How do you grip a surface where greasy side chains sit among charged ones? This site on the copper resistance protein CopC, from unclassified Gammaproteobacteria, mixes aromatic rings, isoleucines and prolines with lysines and aspartate. Covering nonpolar groups is generally favorable, while taking water away from a charge has a cost.

The target sequence: MKTNISKLTGFVLVMAALLAAPTDRAKAAELSAPMIYVDAPVSDAPVNSPVQVTLHFEAPNGSEIDVASFQVLYRFGIFKKDITKQILRFVTLTSTGLTGSTPPDLPPGLHTLIIRIRDTQHRLGEQILSLRVDR

The starting design, an 87-residue minibinder: QFRFYLYYRALPKFRRLAEKIERIFEKALEEEEEDEEELIEKLKKEVEKELDPYPFYDFSSEDMYDFLDQVAAAAAELIAAIRRRRQ

A model of the two together, with the target as the first chain:
């Protein structure tokens, strides 16, 4: 009987914390543009090709991710090249994110990607992904 | 007088593109009146315009990355030359 009382007290405290805390912080955490999160790779440590890449997207409240707007630009020196069509052959892209791998045999070196997505209100989200390829 | 060897280093499949980019670089080197920052922005726009429609998906990833590295290296040499001339 006493362990049941402790479980009920813990349950109530958790429910109260969830209901009270998010409301006061919602405006400060409100997204003003789509967000792109890099779930993998997670460090700046050198990687070997092929590199597993996992992204997830989050749209501002009241909008959705526009999957057709997905874009990847490859940076080289001061320039950028749109390589979206090349990337799409190796990945699964949905409104929630992207999973896949780079082609095998990426050359050694630093590869910098600019990843872009828009929401249904045409707002731009952007993220930089840098891959240091060893071999 | 500055020479870019991008055309001669490029694989045959990239030579027309390399030639167009070299012409852009030569024009930028000859420009003396534009502010350096404006000149570099114009250079970025012109080179990216030539690259944007180019279909790399018919080539190996290594060939594409090697060519882009050559373009980046040539642009770095160009910028260094522009800066030397303006000192």
């Amino acid at each position: 009987m006493k362990t049941n009382i402790s479980k009920l007290t813990g349950f109530v405290l958790v429910m109260a914390a969830l209901l009270a805390a998010p409301t006061d912080r919602a405006k400060a955490a409100e997204l003003s543009a789509p967000m792109i999160y890099v779930d993998a790779p997670v460090s700046d440590a050198p990687v070997n090709s092929p590199v597993q890449v996992t992204l997830h997207f989050e749209a501002p409240n009241g909008s959705e991710i526009d999957v057709a707007s997905f874009q990847v630009l490859y940076r080289f020196g001061i320039f950028k090249k749109d390589i979206t069509k090349q990337i799409l052959r190796f990945v699964t892209l949905t409104s929630t994110g992207l999973t896949g791998s780079t082609p095998p045999d990426l050359p050694p070196g630093l590869h910098t990607l600019i990843i872009r997505i828009r929401d249904t209100q045409h707002r731009l989200g952007e993220q930089i992904l840098s891959l240091r390829v060893d071999r | 007088q500055f020479r870019f060897y991008l055309y001669y280093r490029a694989l045959p499949k990239f030579r027309r593109l390399a030639e167009k980019i070299e012409r852009i670089f030569e024009k930028a080197l000859e420009e003396e009146e534009e502010d350096e920052e404006e000149l570099i922005e114009k250079l970025k726009k012109e080179v990216e315009k030539e690259l944007d429609p180019y279909p790399f998906y018919d080539f190996s990833s290594e060939d594409m990355y090697d060519f882009l590295d050559q373009v980046a290296a040539a642009a770095a040499e160009l910028i260094a030359a522009i800066r030397r001339r303006r000192q």

All structures and binding effects here are computed predictions, with nothing measured in a laboratory. Each trial mutates the template, meaning the best binder so far.

## Trial 1: Positions 25, 44 and 65

Q: Do F25Q, K44E and Y65W make this a weaker binder?

A: Yes, it is predicted to be far weaker, with no reliable bound arrangement. In the template, F25 rests on target F79, K44 on target I78, and Y65 on target Y74, L106 and P107. Three contact points change together, so none can be singled out.

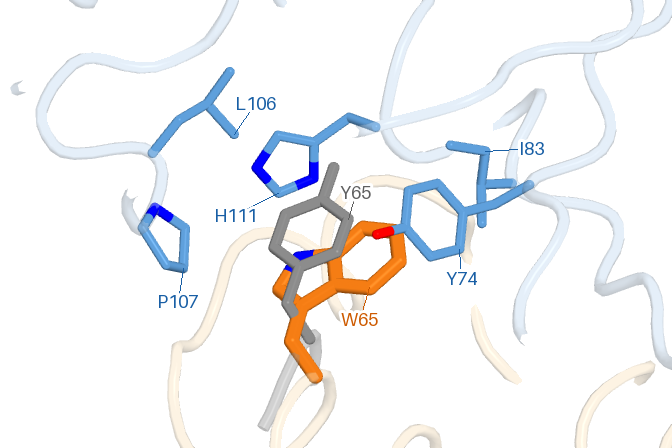
Y65W on the template's pose near target Y74, L106 and P107, with the old side chain gray, the new one orange and target residues blue. In every panel, a dashed line is a polar contact in that particular model; the description keeps to bonds found in a majority of the models.

## Trial 2: Positions 68 and 75

Q: Does binding get worse or better with L68I and A75R?

A: Much worse, the prediction says. On helix 3, isoleucine 68 keeps target F76 but trades Y74 for F79. A75 sits against target F79, whereas arginine only grazes target I78. The binder shifts, and its F25, K44 and F56 lose contacts. A long, charged side chain may not fit where alanine does.

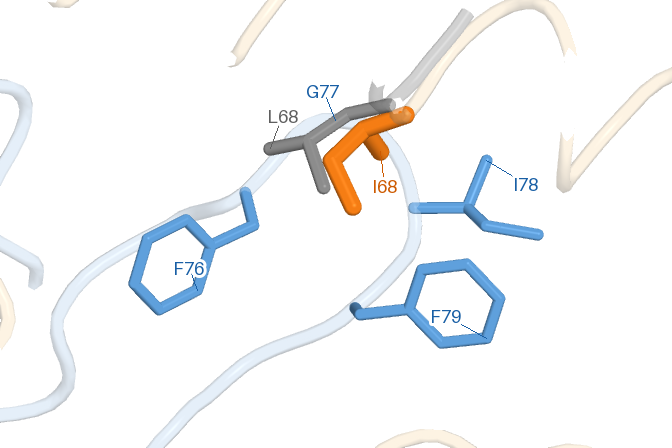
L68I near target F76 and F79, with the template laid onto the new pose.

## Trial 3: Positions 43, 68 and 72

Q: Do L43F, L68R and A72S improve complementarity at the interface?

A: No, predicted binding worsens. Phenylalanine 43 firms up a marginal contact with target I78, and arginine 68 still lies against target Y74 and F76, but serine 72 loosens alanine's contact with that F76. Binder Y65 and V71 also lose some packing. Added polarity beside the target's rings is a plausible cost.

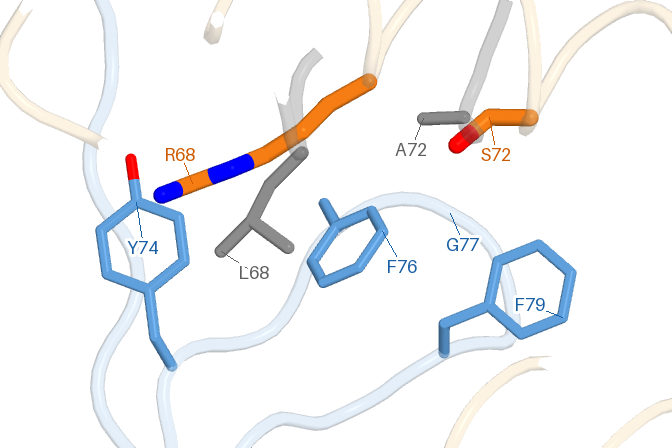
L68R and A72S beside target Y74, F76 and F79.

## Trial 4: Positions 43 and 71

Q: In what direction, if any, would L43Y and V71F move binding?

A: Sharply downward, as modelled. L43 brushes target I78 and F79, while tyrosine finds no lasting partner. V71 meets both target F76 and F79, while phenylalanine keeps only F76. Here, larger side chains reach less of the target.

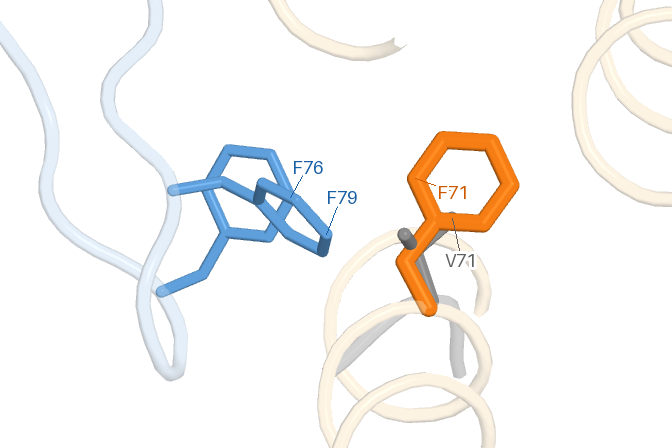
V71F beside target F76 and F79.

## Trial 5: Positions 25, 68 and 75

Q: Is the F25L, L68H, A75Y variant worse at binding than the template?

A: Yes, far worse by prediction, and its placement is uncertain. F25 and A75 both contact target F79 in the template, and L68 covers target Y74 and F76. Histidine's polarity or tyrosine's bulk could upset this nonpolar cluster.

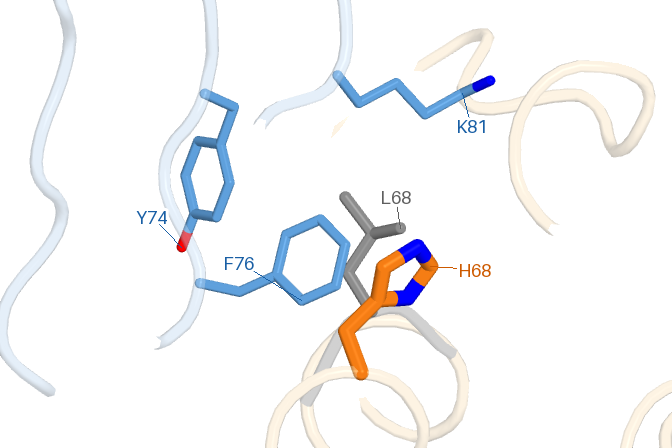
L68H near target Y74, F76 and K81.

## Trial 6: Positions 56 and 72

Q: Should F56Y and A72R go into affinity maturation?

A: No, they are predicted to undermine binding badly. The template's loop residue F56 leans on target K81 and Q86, and its A72 on target F76. No dependable complex emerges for the variant. Arginine crowding that ring is a reasonable guess, though the new hydroxyl at 56 could also matter.

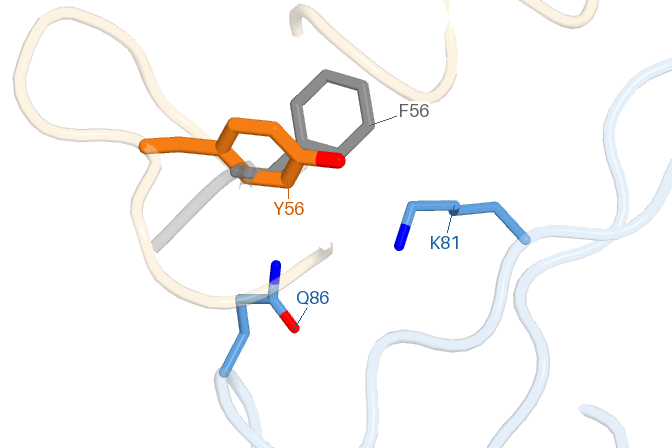
F56Y on the template's pose, near target K81 and Q86.

## Trial 7: Positions 40 and 52

Q: Do I40W and D52W weaken the binder?

A: Yes, greatly, in the calculation. Tryptophan 40 settles against target I78, which isoleucine only skims. Replacing D52 removes a negative charge near target D82, but the backbone hydrogen bond to target K81 disappears and the binder docks differently. That rearrangement may outweigh any relief from repulsion.

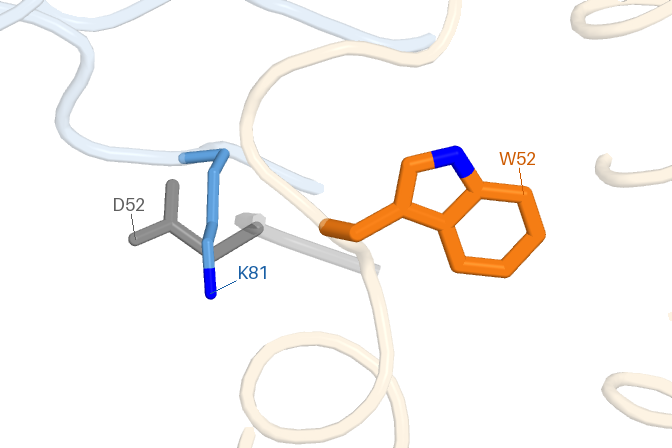
D52W near target K81, with the template laid onto the new pose.

## Trial 8: Positions 51 and 65

Q: Is binding worse or better with L51R and Y65S?

A: The expected binding is far worse, with no trustworthy docking. L51 normally covers target F76, and Y65 spans target Y74, L106 and P107. A charge and a small polar group are probably poor substitutes on these nonpolar surfaces.

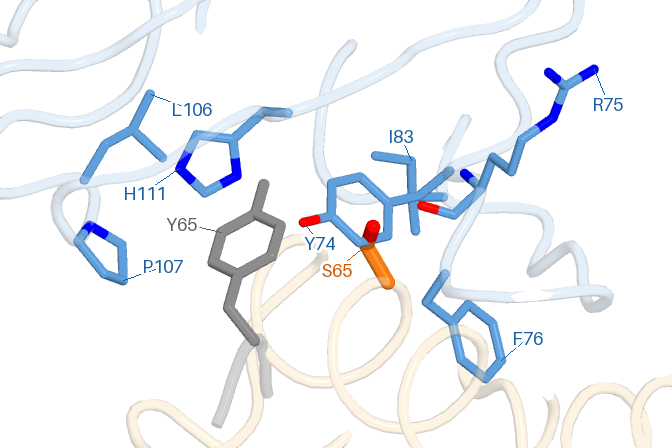
Y65S on the template's pose, near target Y74, L106 and P107.

## Trial 9: Positions 52, 55 and 68

Q: Do D52Y, P55E and L68H improve the fit to the target?

A: No, computed binding worsens severely. The binder sits differently, and none of the new residues holds a stable contact. Gone are D52's backbone hydrogen bond to target K81, P55's light touch on target Q86, and L68's packing against target Y74 and F76.

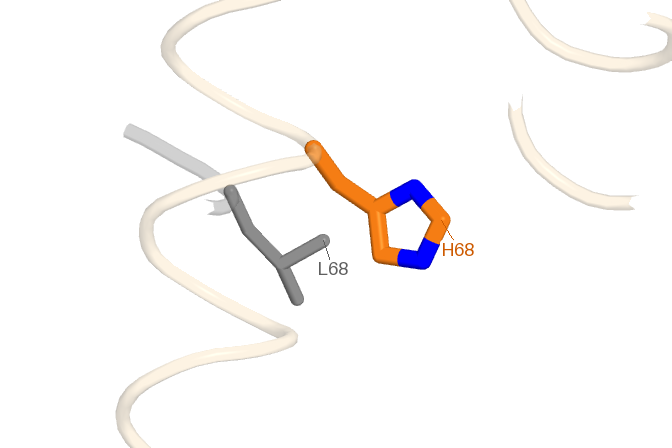
L68H with the template laid onto the new pose, and no target residue close enough to draw.

## Trial 10: Positions 55, 68 and 72

Q: Which way, if any, would P55H, L68Y and A72N move binding?

A: Steeply downward, by prediction. Position 72 leaves target F76 for G77 and F79, adding a hydrogen bond to the target's I78 backbone. However, position 68 loses target Y74, position 55 loses target Q86, and the shifted binder gives up contacts at its F25, D52 and F56. The gains apparently cannot compensate.

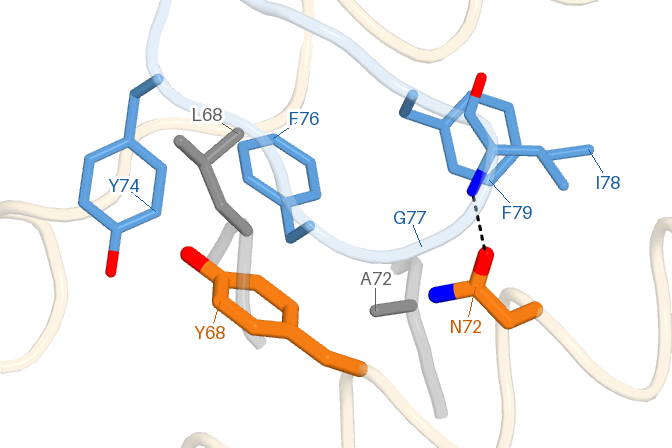
A72N and L68Y among target Y74, F76, G77, I78 and F79.

## Trial 11: Positions 68 and 75

Q: Does the L68V, A75E variant bind worse than the template?

A: Yes, far worse as computed, with no convincing bound structure. Valine may be too short to bridge target Y74 and F76 as leucine does, and glutamate brings a charge where A75 meets target F79.

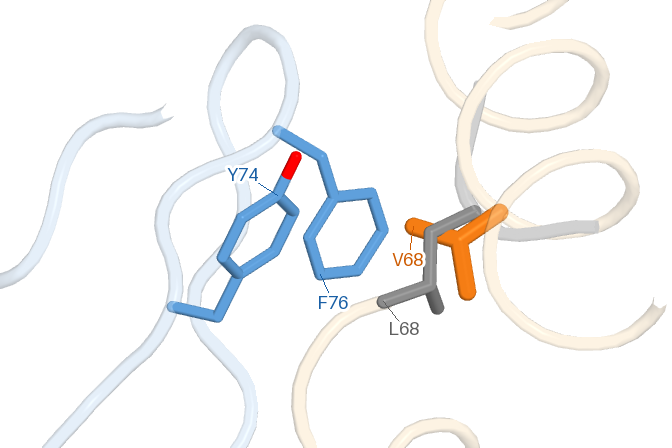
L68V on the template's pose, beside target Y74 and F76.

## Trial 12: Positions 17 and 65

Q: Do L17M and Y65F belong in affinity maturation?

A: They are optional, since predicted binding is about the same. Neither residue at 17 engages the target steadily. Phenylalanine 65 keeps tyrosine's contacts with target Y74, L106 and P107, suggesting the hydroxyl is dispensable. Binder D52 loses its backbone hydrogen bond to target K81 without evident cost. The starting design remains the template.

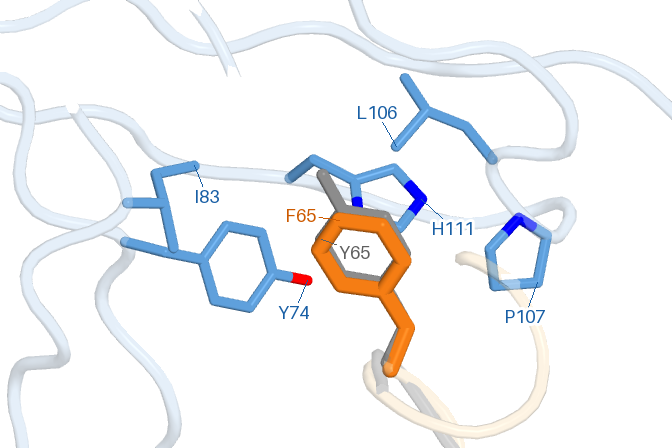
Y65F beside target Y74, L106 and P107.

## Trial 13: Positions 48, 64 and 68

Q: Do E48R, M64V and L68M make a weaker binder?

A: Yes, a far weaker one is predicted, and it cannot be placed reliably. In the template, E48 lies against target F79 and hydrogen-bonds to the target's K80 backbone, L68 meets target Y74 and F76, and M64 has no regular partner. Reversing a charge near target lysines may be the problem, but it is not tested alone.

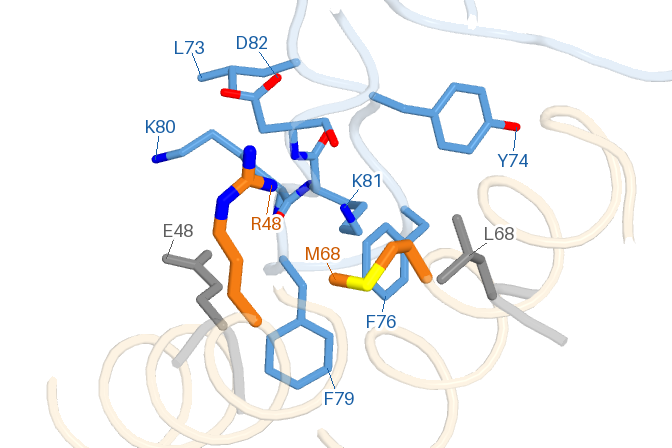
E48R and L68M on the template's pose, near target Y74, F76, F79 and K80.

## Trial 14: Positions 44 and 65

Q: Does binding get worse or better with K44R and Y65L?

A: Better, the prediction says. Arginine 44 keeps lysine's contact with target I78, hydrogen-bonds to its backbone and also reaches target F79. Leucine 65 retains target Y74 and P107 while releasing L106. Elsewhere, binder Y57 gains target K85 and binder M64 gains target Q86. Arginine's reach and leucine's smaller size may both help. The pair is carried into the new template.

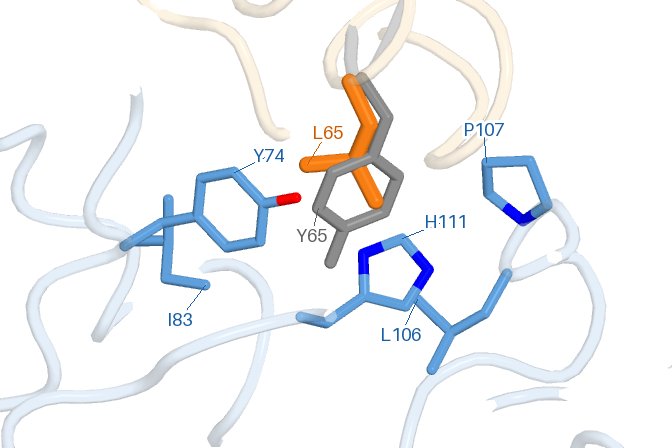
Y65L beside target Y74, L106 and P107.

## Trial 15: Positions 43, 47 and 79

Q: Do L43M, V47W and I79F improve complementarity?

A: No, modelled binding worsens greatly, leaving no credible complex. Binder L43 and I79 lie at the fringe of target I78, while V47 presses directly on target F79. Tryptophan may be too large for valine's space.

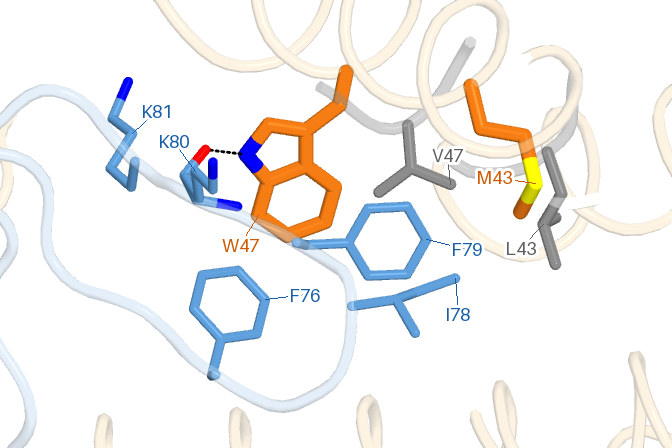
V47W and L43M near target F76, I78 and F79.

## Trial 16: Positions 65, 68 and 72

Q: In what direction, if any, would L65W, L68W and A72V move binding?

A: Downward, as computed. Position 65 adds target H111 and position 72 adds target G77, but position 68 loses target Y74. The binder shifts, gaining contacts at its F56 and losing others at its Y57, S61 and M64. The combined bulk may push helix 3 out of place.

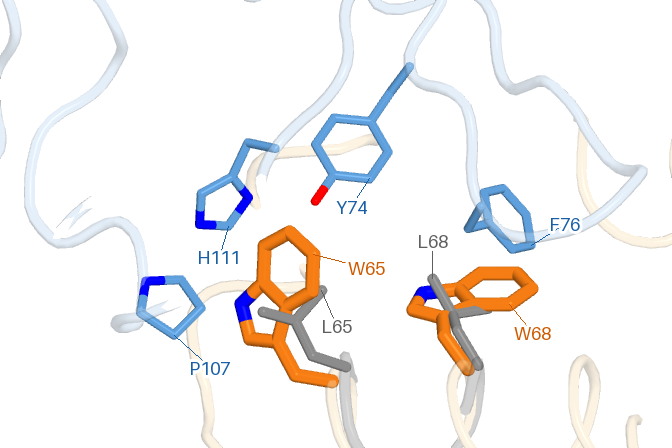
L65W and L68W near target Y74, F76, P107 and H111, with the template laid onto the new pose.

## Trial 17: Positions 61, 62 and 72

Q: Is the S61L, E62A, A72G variant worse at binding than the template?

A: No, it is predicted to be better. Leucine 61 gives up serine's backbone hydrogen bond to target D105, but keeps target P103 and reaches the nonpolar I87 and F90. Alanine 62 rests against target D105, which glutamate only grazes and may repel. Glycine 72 eases off target F76, while binder D69 gains packing and a hydrogen bond with target Y74. Their separate shares are unknown, and all three mutations join the template.

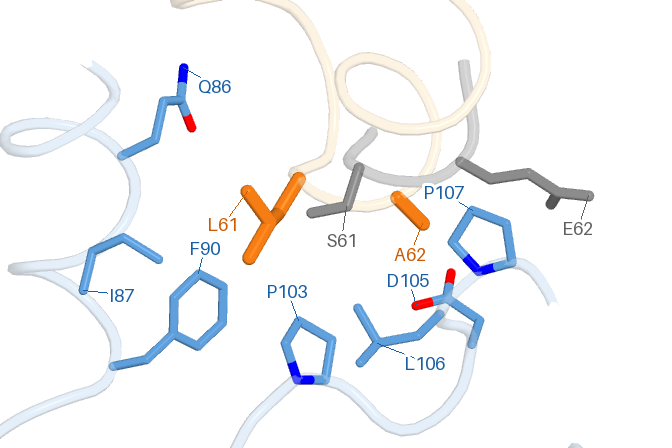
S61L and E62A near target I87, F90, P103 and D105.

## Trial 18: Positions 40 and 61

Q: Should I40V and L61K go into affinity maturation?

A: No, they are expected to undermine binding. Position 40 only skims target I78 either way. Lysine 61 keeps target F90 and P103 but exchanges I87 for Q86, which binder M64 loses. Binder R44 regains its hydrogen bond to the target's I78 backbone, absent in the template. A charge on the nonpolar patch probably costs more than that bond returns, and neither mutation is kept.

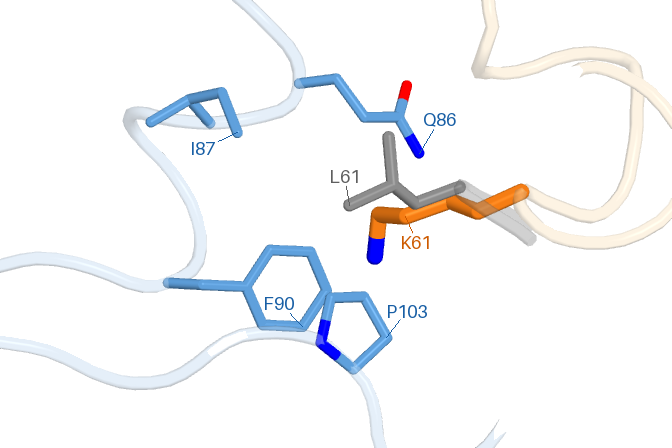
L61K beside target Q86, I87, F90 and P103.

## What this target wants

The best design comes from trial 17. It carries K44R, S61L, E62A, Y65L and A72G, and is predicted to bind far better than the start, with a confidently modelled interface.

Its sequence: QFRFYLYYRALPKFRRLAEKIERIFEKALEEEEEDEEELIEKLRKEVEKELDPYPFYDFSLADMLDFLDQVGAAAAELIAAIRRRRQ

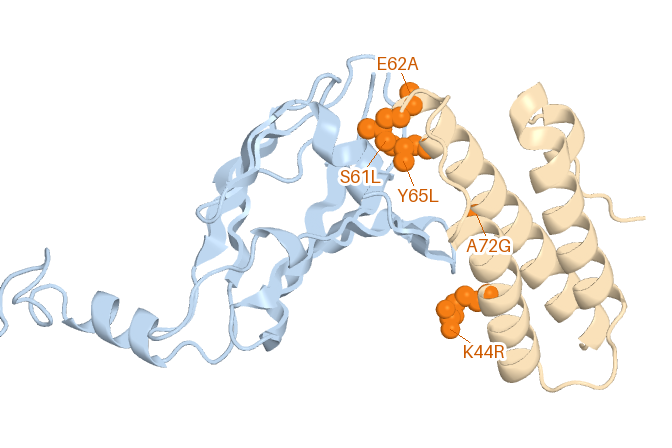
The final complex, with the target pale blue, the binder pale orange and side chains that differ from the start as orange spheres.

The predictions favor modest nonpolar side chains around the target's Y74, F76, I78 and F79, supplied by binder L43, V47, L51, L65, L68, V71, A75 and I79. Every variant replacing L68 fares worse, though always alongside other mutations. Binder position 72 appears to suit alanine or glycine.

Beyond this core, they favor leucine at 61 against target I87, F90 and P103, alanine at 62 beside target D105, and arginine at 44 along target I78 and F79. Hydrogen bonds complete the interface: binder E48 to the target's K80 backbone, Y57 to target K85, D69 to target Y74, and the binder backbone at 51, 52 and 54 to target K81.

The predictions disfavor variants that put large rings or charges into the core, or lysine at 61. Because the mutations come in groups, these preferences are inferences, but together they suggest covering the target's rings with compact side chains and extending onto nearby nonpolar surface.